# Nanobody variants against a Pseudomonas RsaL-like protein

The target was the RsaL-like HTH domain-containing protein from Pseudomonas.

Target sequence: MKLLNTSTVREVARQAISLRLDQKQSQTEFWSRFGISQACASRIECTSQVPAPVYILLRLYLSGRLQESDLAQRPQ

Starting nanobody, numbered sequentially along the chain: QVQLVESGGALVQPGGSLRLSCAASGFTSSLYIMRWYRQAPGKEREWVAGMSTDGAGASYEDSVKGRFTISRDDARNTVYLQMNSLKPEDTAVYYCNVSSQGEYWGQGTQVTVSS

In silico complex, binder last:
């Protein structure tokens, strides 16, 4: 999976981290909605390297293009 | 109690401008993703504009780019939609939608663009 690390991608990662912290969510609670593991979430937050599919979903979500119901839901 | 109340809808002539407001009250967390939708008679509700808390990343549906501007006032917990160069195709009920530990909708405000 291609990892992205441009200035635009780093800004989106920073925005996502800021949102997660402000909503008082763990990495698992926030990032699992984008279909990624806690380990992958930790790597994104430490490095600002974002897999391309995750970056696309983040852009759509943070811009308000996606509703909460559009994201992955965990049954249990 | 969480409430979103839209206001500012009016009858306006083509080429005119309106500013819609969405006042949020009763939220215990910040408003993090704010969105405007619209629904014209006989059509499905469509996304118009959105932005995140920091405001740096506003996004717009293609037909409103350059005419509409979404913004927020953190001190008043209010989201705005500035609509310029209005066209008859912009006629719709406009709805505010926010994410803040859940997703919430307002009741809508009617915008009518007609000569």
């Amino acid at each position: 999976m291609k990892l992205l690390n441009t200035s635009t991608v780093r800004e989106v990662a920073r925005q996502a981290i800021s949102l997660r912290l402000d909503q008082k969510q763990s990495q698992t609670e926030f990032w699992s909605r984008f279909g990624i593991s806690q380990a992958c979430a930790s790597r994104i937050e430490c490095t600002s390297q974002v897999p391309a599919p995750v970056y696309i979903l983040l852009r759509l979500y943070l811009s308000g293009r996606l509703q909460e119901s559009d994201l992955a839901q965990r049954p249990q | 109690q969480v409430q979103l109340v839209e206001s500012g809808g009016a009858l306006v002539q083509p080429g005119g401008s309106l500013r819609l407001s969405c006042a949020a009250s009763g939220f215990t967390s910040s408003l993090y993703i704010m969105r405007w939708y619209r629904q014209a008679p006989g059509k499905e509700r469509e996304w118009v504009a959105g932005m995140s808390t920091d405001g740096a990343g506003a996004s717009y549906e293609d037909s409103v780019k350059g005419r509409f501007t979404i913004s927020r006032d953190d001190a008043r917990n209010t989201v705005y939609l500035q609509m310029n160069s209005l066209k008859p195709e912009d006629t719709a009920v406009y709805y505010c939608n926010v994410s803040s530990q859940g997703e919430y909708w307002g009741q809508g405000t009617q915008v009518t663009v007609s000569s």

All structures and binding effects described here were computed, and none was measured.

1. Y32E and R35L, both in the binder's CDR1, were predicted to be damaging relative to the starting design, which stayed the running best. The edits exchanged an aromatic ring for an acid and a positive side chain for a hydrophobic one. Neither design could be placed reliably on the target, so no contacts explained the result.

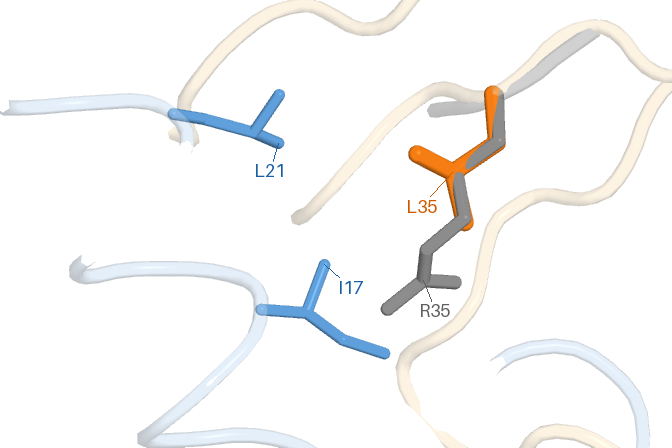
R35L near target Ile17 and Leu21, with the old side chain in gray overlaid on the variant's pose, the new one in orange and target residues in blue. Each close-up shows one of several predicted models, with close polar atoms joined by dashes; only those that persist from model to model count as bonds in the text.

2. With Y32D in CDR1 and G50N in CDR2, the variant was expected to be a weaker binder than the start and was dropped. It again put an acid in place of Tyr32, and added an amide where Gly50 had no side chain. Its binding mode was too uncertain to interpret.

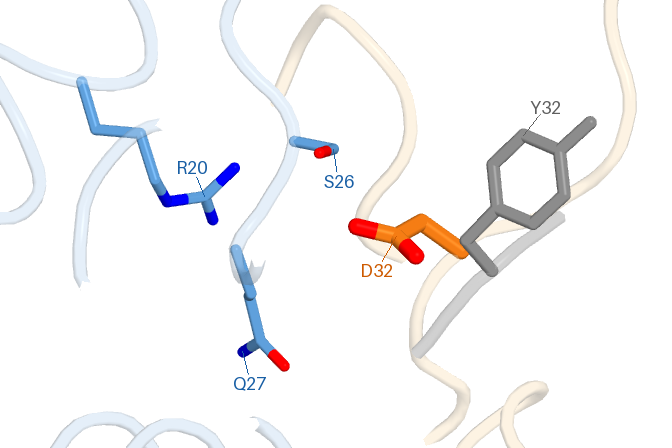
Y32D with target Arg20, Ser26 and Gln27.

3. R35L in CDR1, G50R and S52G in CDR2, and S99N in CDR3 were together predicted to be damaging. The set effectively moved a positive charge from CDR1 to CDR2 while altering two small polar residues. No dependable complex emerged to show which edit mattered, and none was kept.

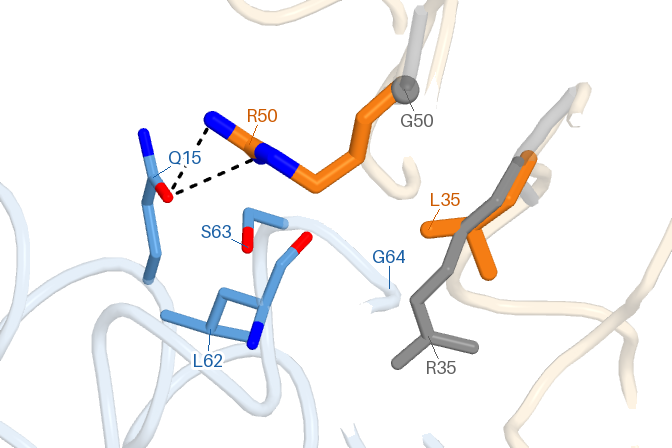
R35L and G50R with target Gln15, Leu62, Ser63 and Gly64.

4. R35L alone gave what was expected to be a weaker binder, leaving the start as the running best. This isolated a preference for arginine over leucine at that CDR1 position. The loss of charge or hydrogen-bond donors may have mattered, but the placement was too doubtful to identify a partner.

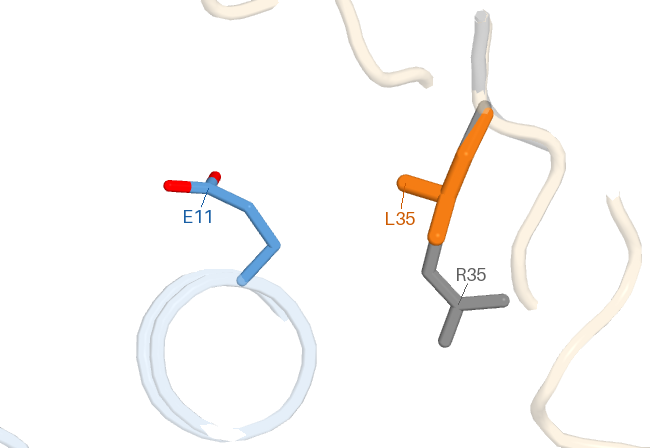
R35L with target Glu11.

5. L31Y in CDR1, T53P in CDR2 and Q101R in CDR3 were predicted to be advantageous, and the variant became the running best. Unlike the start, it adopted a well-defined position on the target. Binder Tyr31 lay against target Ser18, Leu19 and Asp22, binder Pro53 also met target Leu19, and binder Arg101 hydrogen-bonded to the backbone of target Gln23. The two rings plausibly gave that helical leucine a hydrophobic cover, although no edit could be credited individually.

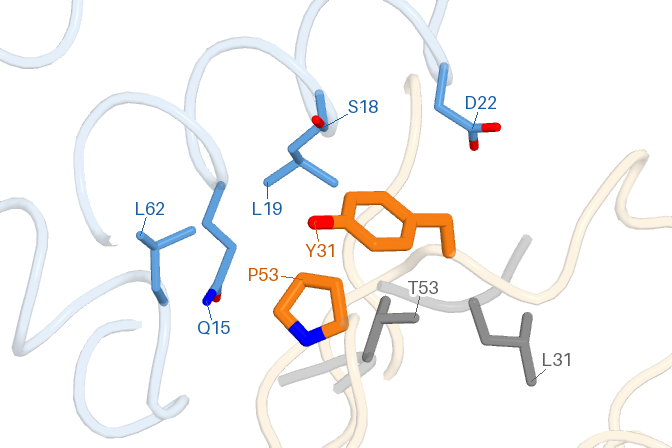
L31Y and T53P with target Gln15, Ser18, Leu19, Asp22 and Leu62.

6. Combining D54S and S59L in CDR2 with R101Y in CDR3 was predicted to be severely damaging. In the running best, binder Asp54 hydrogen-bonded to target Gln15, while Ser59 and Arg101 bonded to the target backbone at Ser63 and Gln23, respectively. The variant had no reliable placement and was discarded. Disturbing these polar links at once was a likely cause, since serine has less reach than aspartate and leucine's side chain cannot hydrogen-bond.

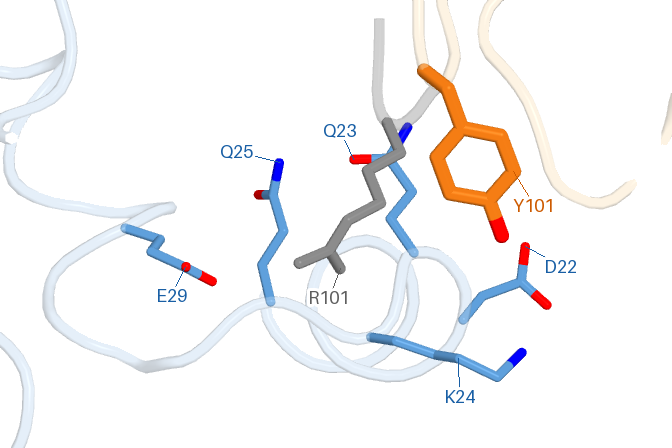
R101Y with target Asp22, Gln23, Lys24, Gln25 and Glu29.

7. The single CDR2 edit G50Y was expected to make a much weaker binder and was not kept. Binder Gly50 had only grazed target Ser63 and Gly64, yet with tyrosine there the complex became uncertain. Glycine probably left room for the target to approach, which a large ring would obstruct.

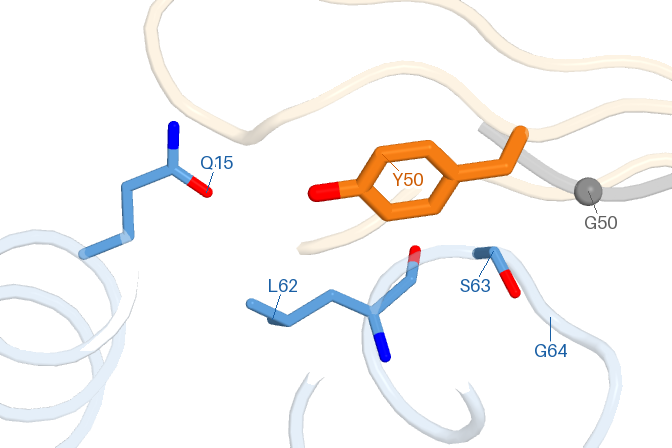
G50Y with target Gln15, Leu62, Ser63 and Gly64.

8. S29I in CDR1, with S100I and R101K in CDR3, was predicted to be damaging, so the running best stood. Binder Ser29 had hydrogen-bonded to target Asp22, and both the Ser100 backbone and Arg101 had bonded to target Gln23. Isoleucine lacks serine's hydroxyl, and lysine keeps arginine's charge with fewer donors. Either difference could have contributed, but the variant's own contacts could not be assigned.

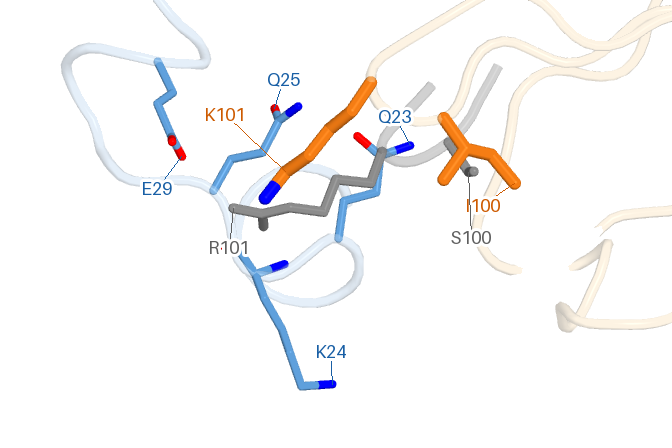
R101K and S100I with target Gln23, Lys24, Gln25 and Glu29.

9. The variant carrying G50L, S52R and S59D, all in CDR2, was expected to be a far weaker binder and was set aside. Binder Gly50 and Ser52 had made light contact around target Gln15 and Leu62 to Gly64, and binder Ser59 had bonded to the backbone of target Ser63. No trustworthy arrangement remained after the edits. Leucine and arginine may have crowded this region, while aspartate would be a poor partner for a backbone carbonyl.

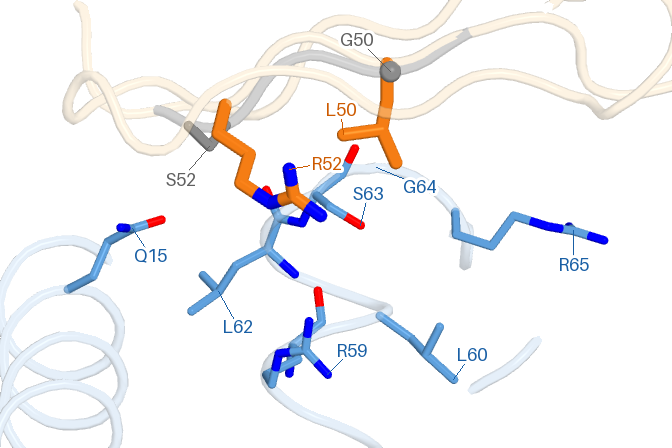
S52R and G50L with target Gln15, Arg59 and Leu62 to Arg65.

10. R35I in CDR1, P53L in CDR2 and S99I in CDR3 were predicted to be very damaging and were not carried forward. Binder Arg35 had hydrogen-bonded to the backbone of target Gly64 and Leu66, Pro53 had rested on target Leu19, and Ser99 had bonded to target Glu68. The variant could not be positioned with confidence. Neither isoleucine could replace those side-chain bonds, and the effect of R35L alone made the loss of Arg35 a reasonable suspect.

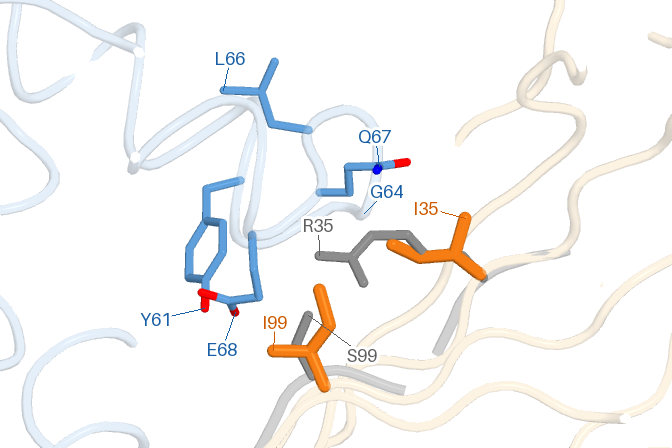
R35I and S99I with target Tyr61, Gly64, Leu66, Gln67 and Glu68.

11. G57L in CDR2 was expected to give a stronger binder and entered the running best. Binder Gly57 had made no lasting contact, whereas leucine packed against target Arg59 and Ser63. New backbone-to-backbone hydrogen bonds joined binder Met51 to target Ser63 and binder Ser52 to target Leu62, and Ser52 also bonded to target Gln15. Leucine can lie along the nonpolar stem of an arginine, and such packing may have seated CDR2 more closely on this helix.

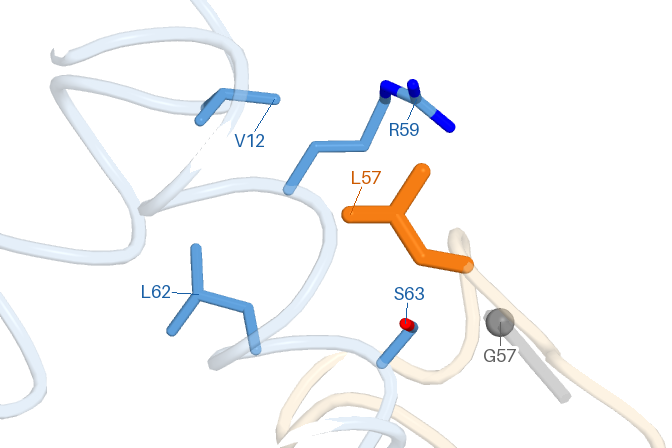
G57L with target Val12, Arg59, Leu62 and Ser63.

12. S29R in CDR1 and E103R in CDR3 were predicted to be tolerated, with essentially no change, and were not adopted. The hydrogen bond from binder Ser29 to target Asp22 disappeared, as did the faint contact between binder Glu103 and target Glu68. Neither arginine found a steady partner despite those acids, and the Ser29 bond appeared dispensable.

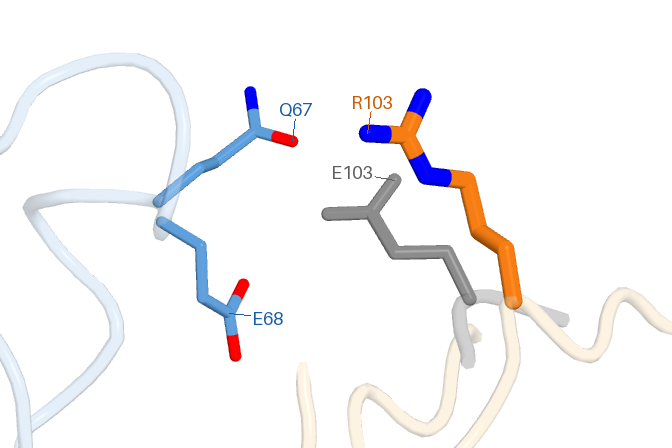
E103R with target Gln67 and Glu68.

13. Together, A56S in CDR2 and S99D in CDR3 were predicted to be advantageous, and both were kept. Binder Ala56 had lacked a stable contact, but serine's hydroxyl hydrogen-bonded to target Gln15. Binder Ser99 by now only brushed target Gln23, and aspartate brought a negative charge close to target Glu68. The new bond may have outweighed that repulsion, though the edits were not tested separately.

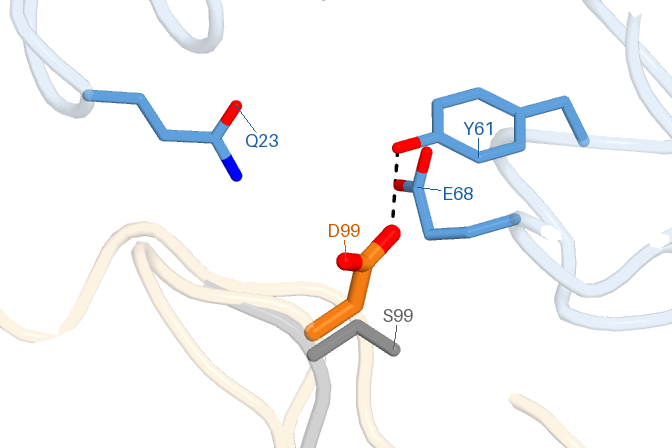
S99D with target Gln23, Tyr61 and Glu68.

14. T28D and Y31G in CDR1, A58T in CDR2 and D99N in CDR3 were predicted to be about neutral, leaving the running best unchanged. Binder position 28 stayed out of contact, and position 58 still only skimmed target Ser63. Gly31 gave up tyrosine's packing on target Gln15, Ser18 and Leu19, and Ser29 lost its bond to target Asp22. In return, binder Tyr32 and Ser59 settled against target Asp22 and Ser63, respectively, while Asn99 removed the like-charge pairing and bonded through its backbone to target Gln23. Gains and losses seemed to cancel.

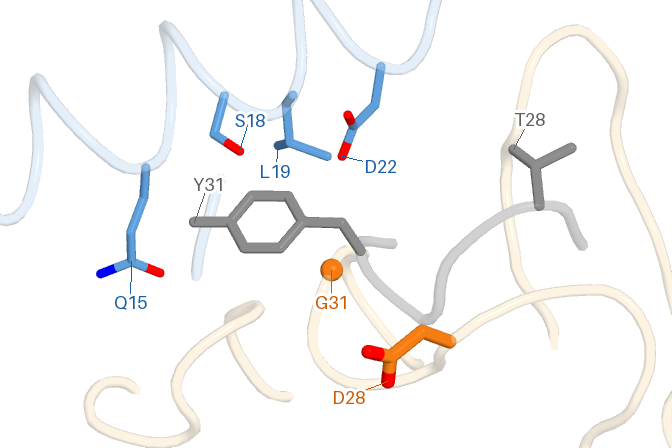
Y31G and T28D with target Gln15, Ser18, Leu19 and Asp22.

15. With S29G in CDR1 and P53I in CDR2, a much weaker binder was expected, and the variant was dropped. Gly29 lost serine's bond to target Asp22. Ile53 pressed on target Gln15 and Leu19, which proline had by now touched only lightly. Binder Tyr31 ceased packing on target Gln15, as did framework Trp47 on target Gly64. However, hydrogen bonds to target Asp22 and Gln23 appeared elsewhere, so contacts did not readily explain the size of the effect. Adding glycine and removing proline may have loosened the loops.

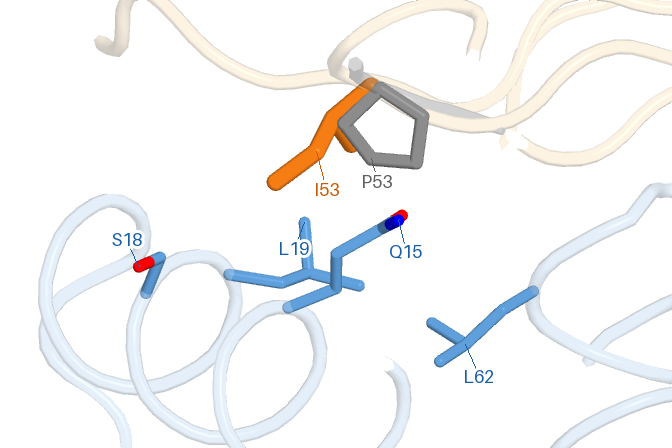
P53I with target Gln15, Ser18, Leu19 and Leu62.

16. S30R and Y31G in CDR1, A58T in CDR2 and S100V in CDR3 were expected to yield a stronger binder, which became the running best. As in variant 14, Tyr31's packing and Ser29's bond were lost, Thr58 stayed marginal, and binder Ser59 packed on target Ser63. Binder Tyr32 now lay against both target Asp22 and Gln23, and the charge of binder Arg101 was no longer close to that of target Lys24. Position 30 had no steady contact before or after, and Val100 lost serine's slight touch on target Gln23. Any benefit from these two edits was therefore probably indirect, and none was isolated.

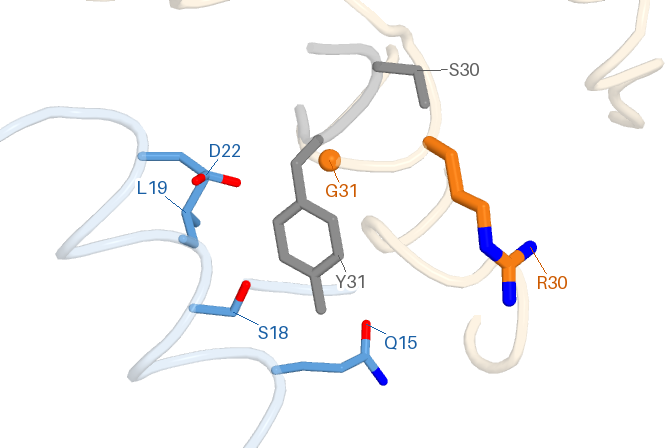
Y31G and S30R with target Gln15, Ser18, Leu19 and Asp22.

Variant 16 was the best overall and was expected to be a far stronger binder than the start, with a confidently modelled interface. It carried S30R, L31G, T53P, A56S, G57L, A58T, S99D, S100V and Q101R.

Final sequence: QVQLVESGGALVQPGGSLRLSCAASGFTSRGYIMRWYRQAPGKEREWVAGMSPDGSLTSYEDSVKGRFTISRDDARNTVYLQMNSLKPEDTAVYYCNVDVRGEYWGQGTQVTVSS

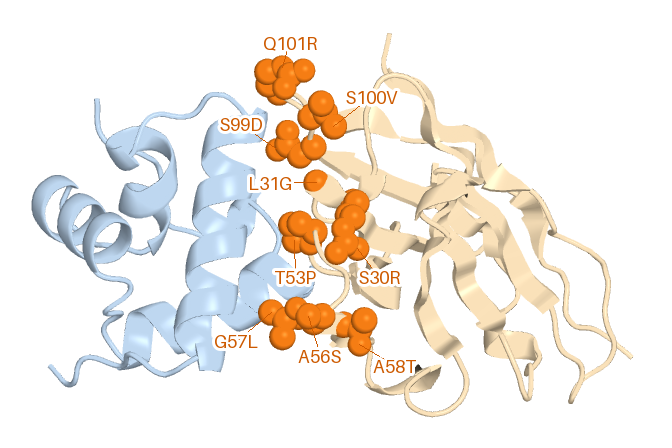
The final complex, with the target in pale blue, the binder in pale orange and side chains that differ from the start as orange spheres.

The predictions favored a binder that hydrogen-bonded to the target backbone from Leu62 to Leu66. Binder Arg35, Trp47 and Ser59 supplied side-chain donors there, Met51 and Ser52 paired through their backbones, and framework Tyr37 engaged the adjacent target Gln67. Small polar residues at binder positions 52, 54 and 56 suited target Gln15. Hydrophobic packing came from binder Leu57 on target Arg59 and Ser63, and from binder Ile33 on target Leu19, Tyr61 and Leu62. Binder Tyr32, Arg101 and the backbone of Asp99 held the target's Asp22 to Lys24 stretch, where a ring at binder position 31 was ultimately unnecessary.

The clearest things to avoid, according to the predictions, were bulk at binder position 50 and a hydrophobic replacement for Arg35. Evidence from combined edits, and thus less certain, also favored keeping Pro53, an aromatic residue rather than an acid at position 32, and the existing polar side chains of Ser52, Asp54 and Ser59.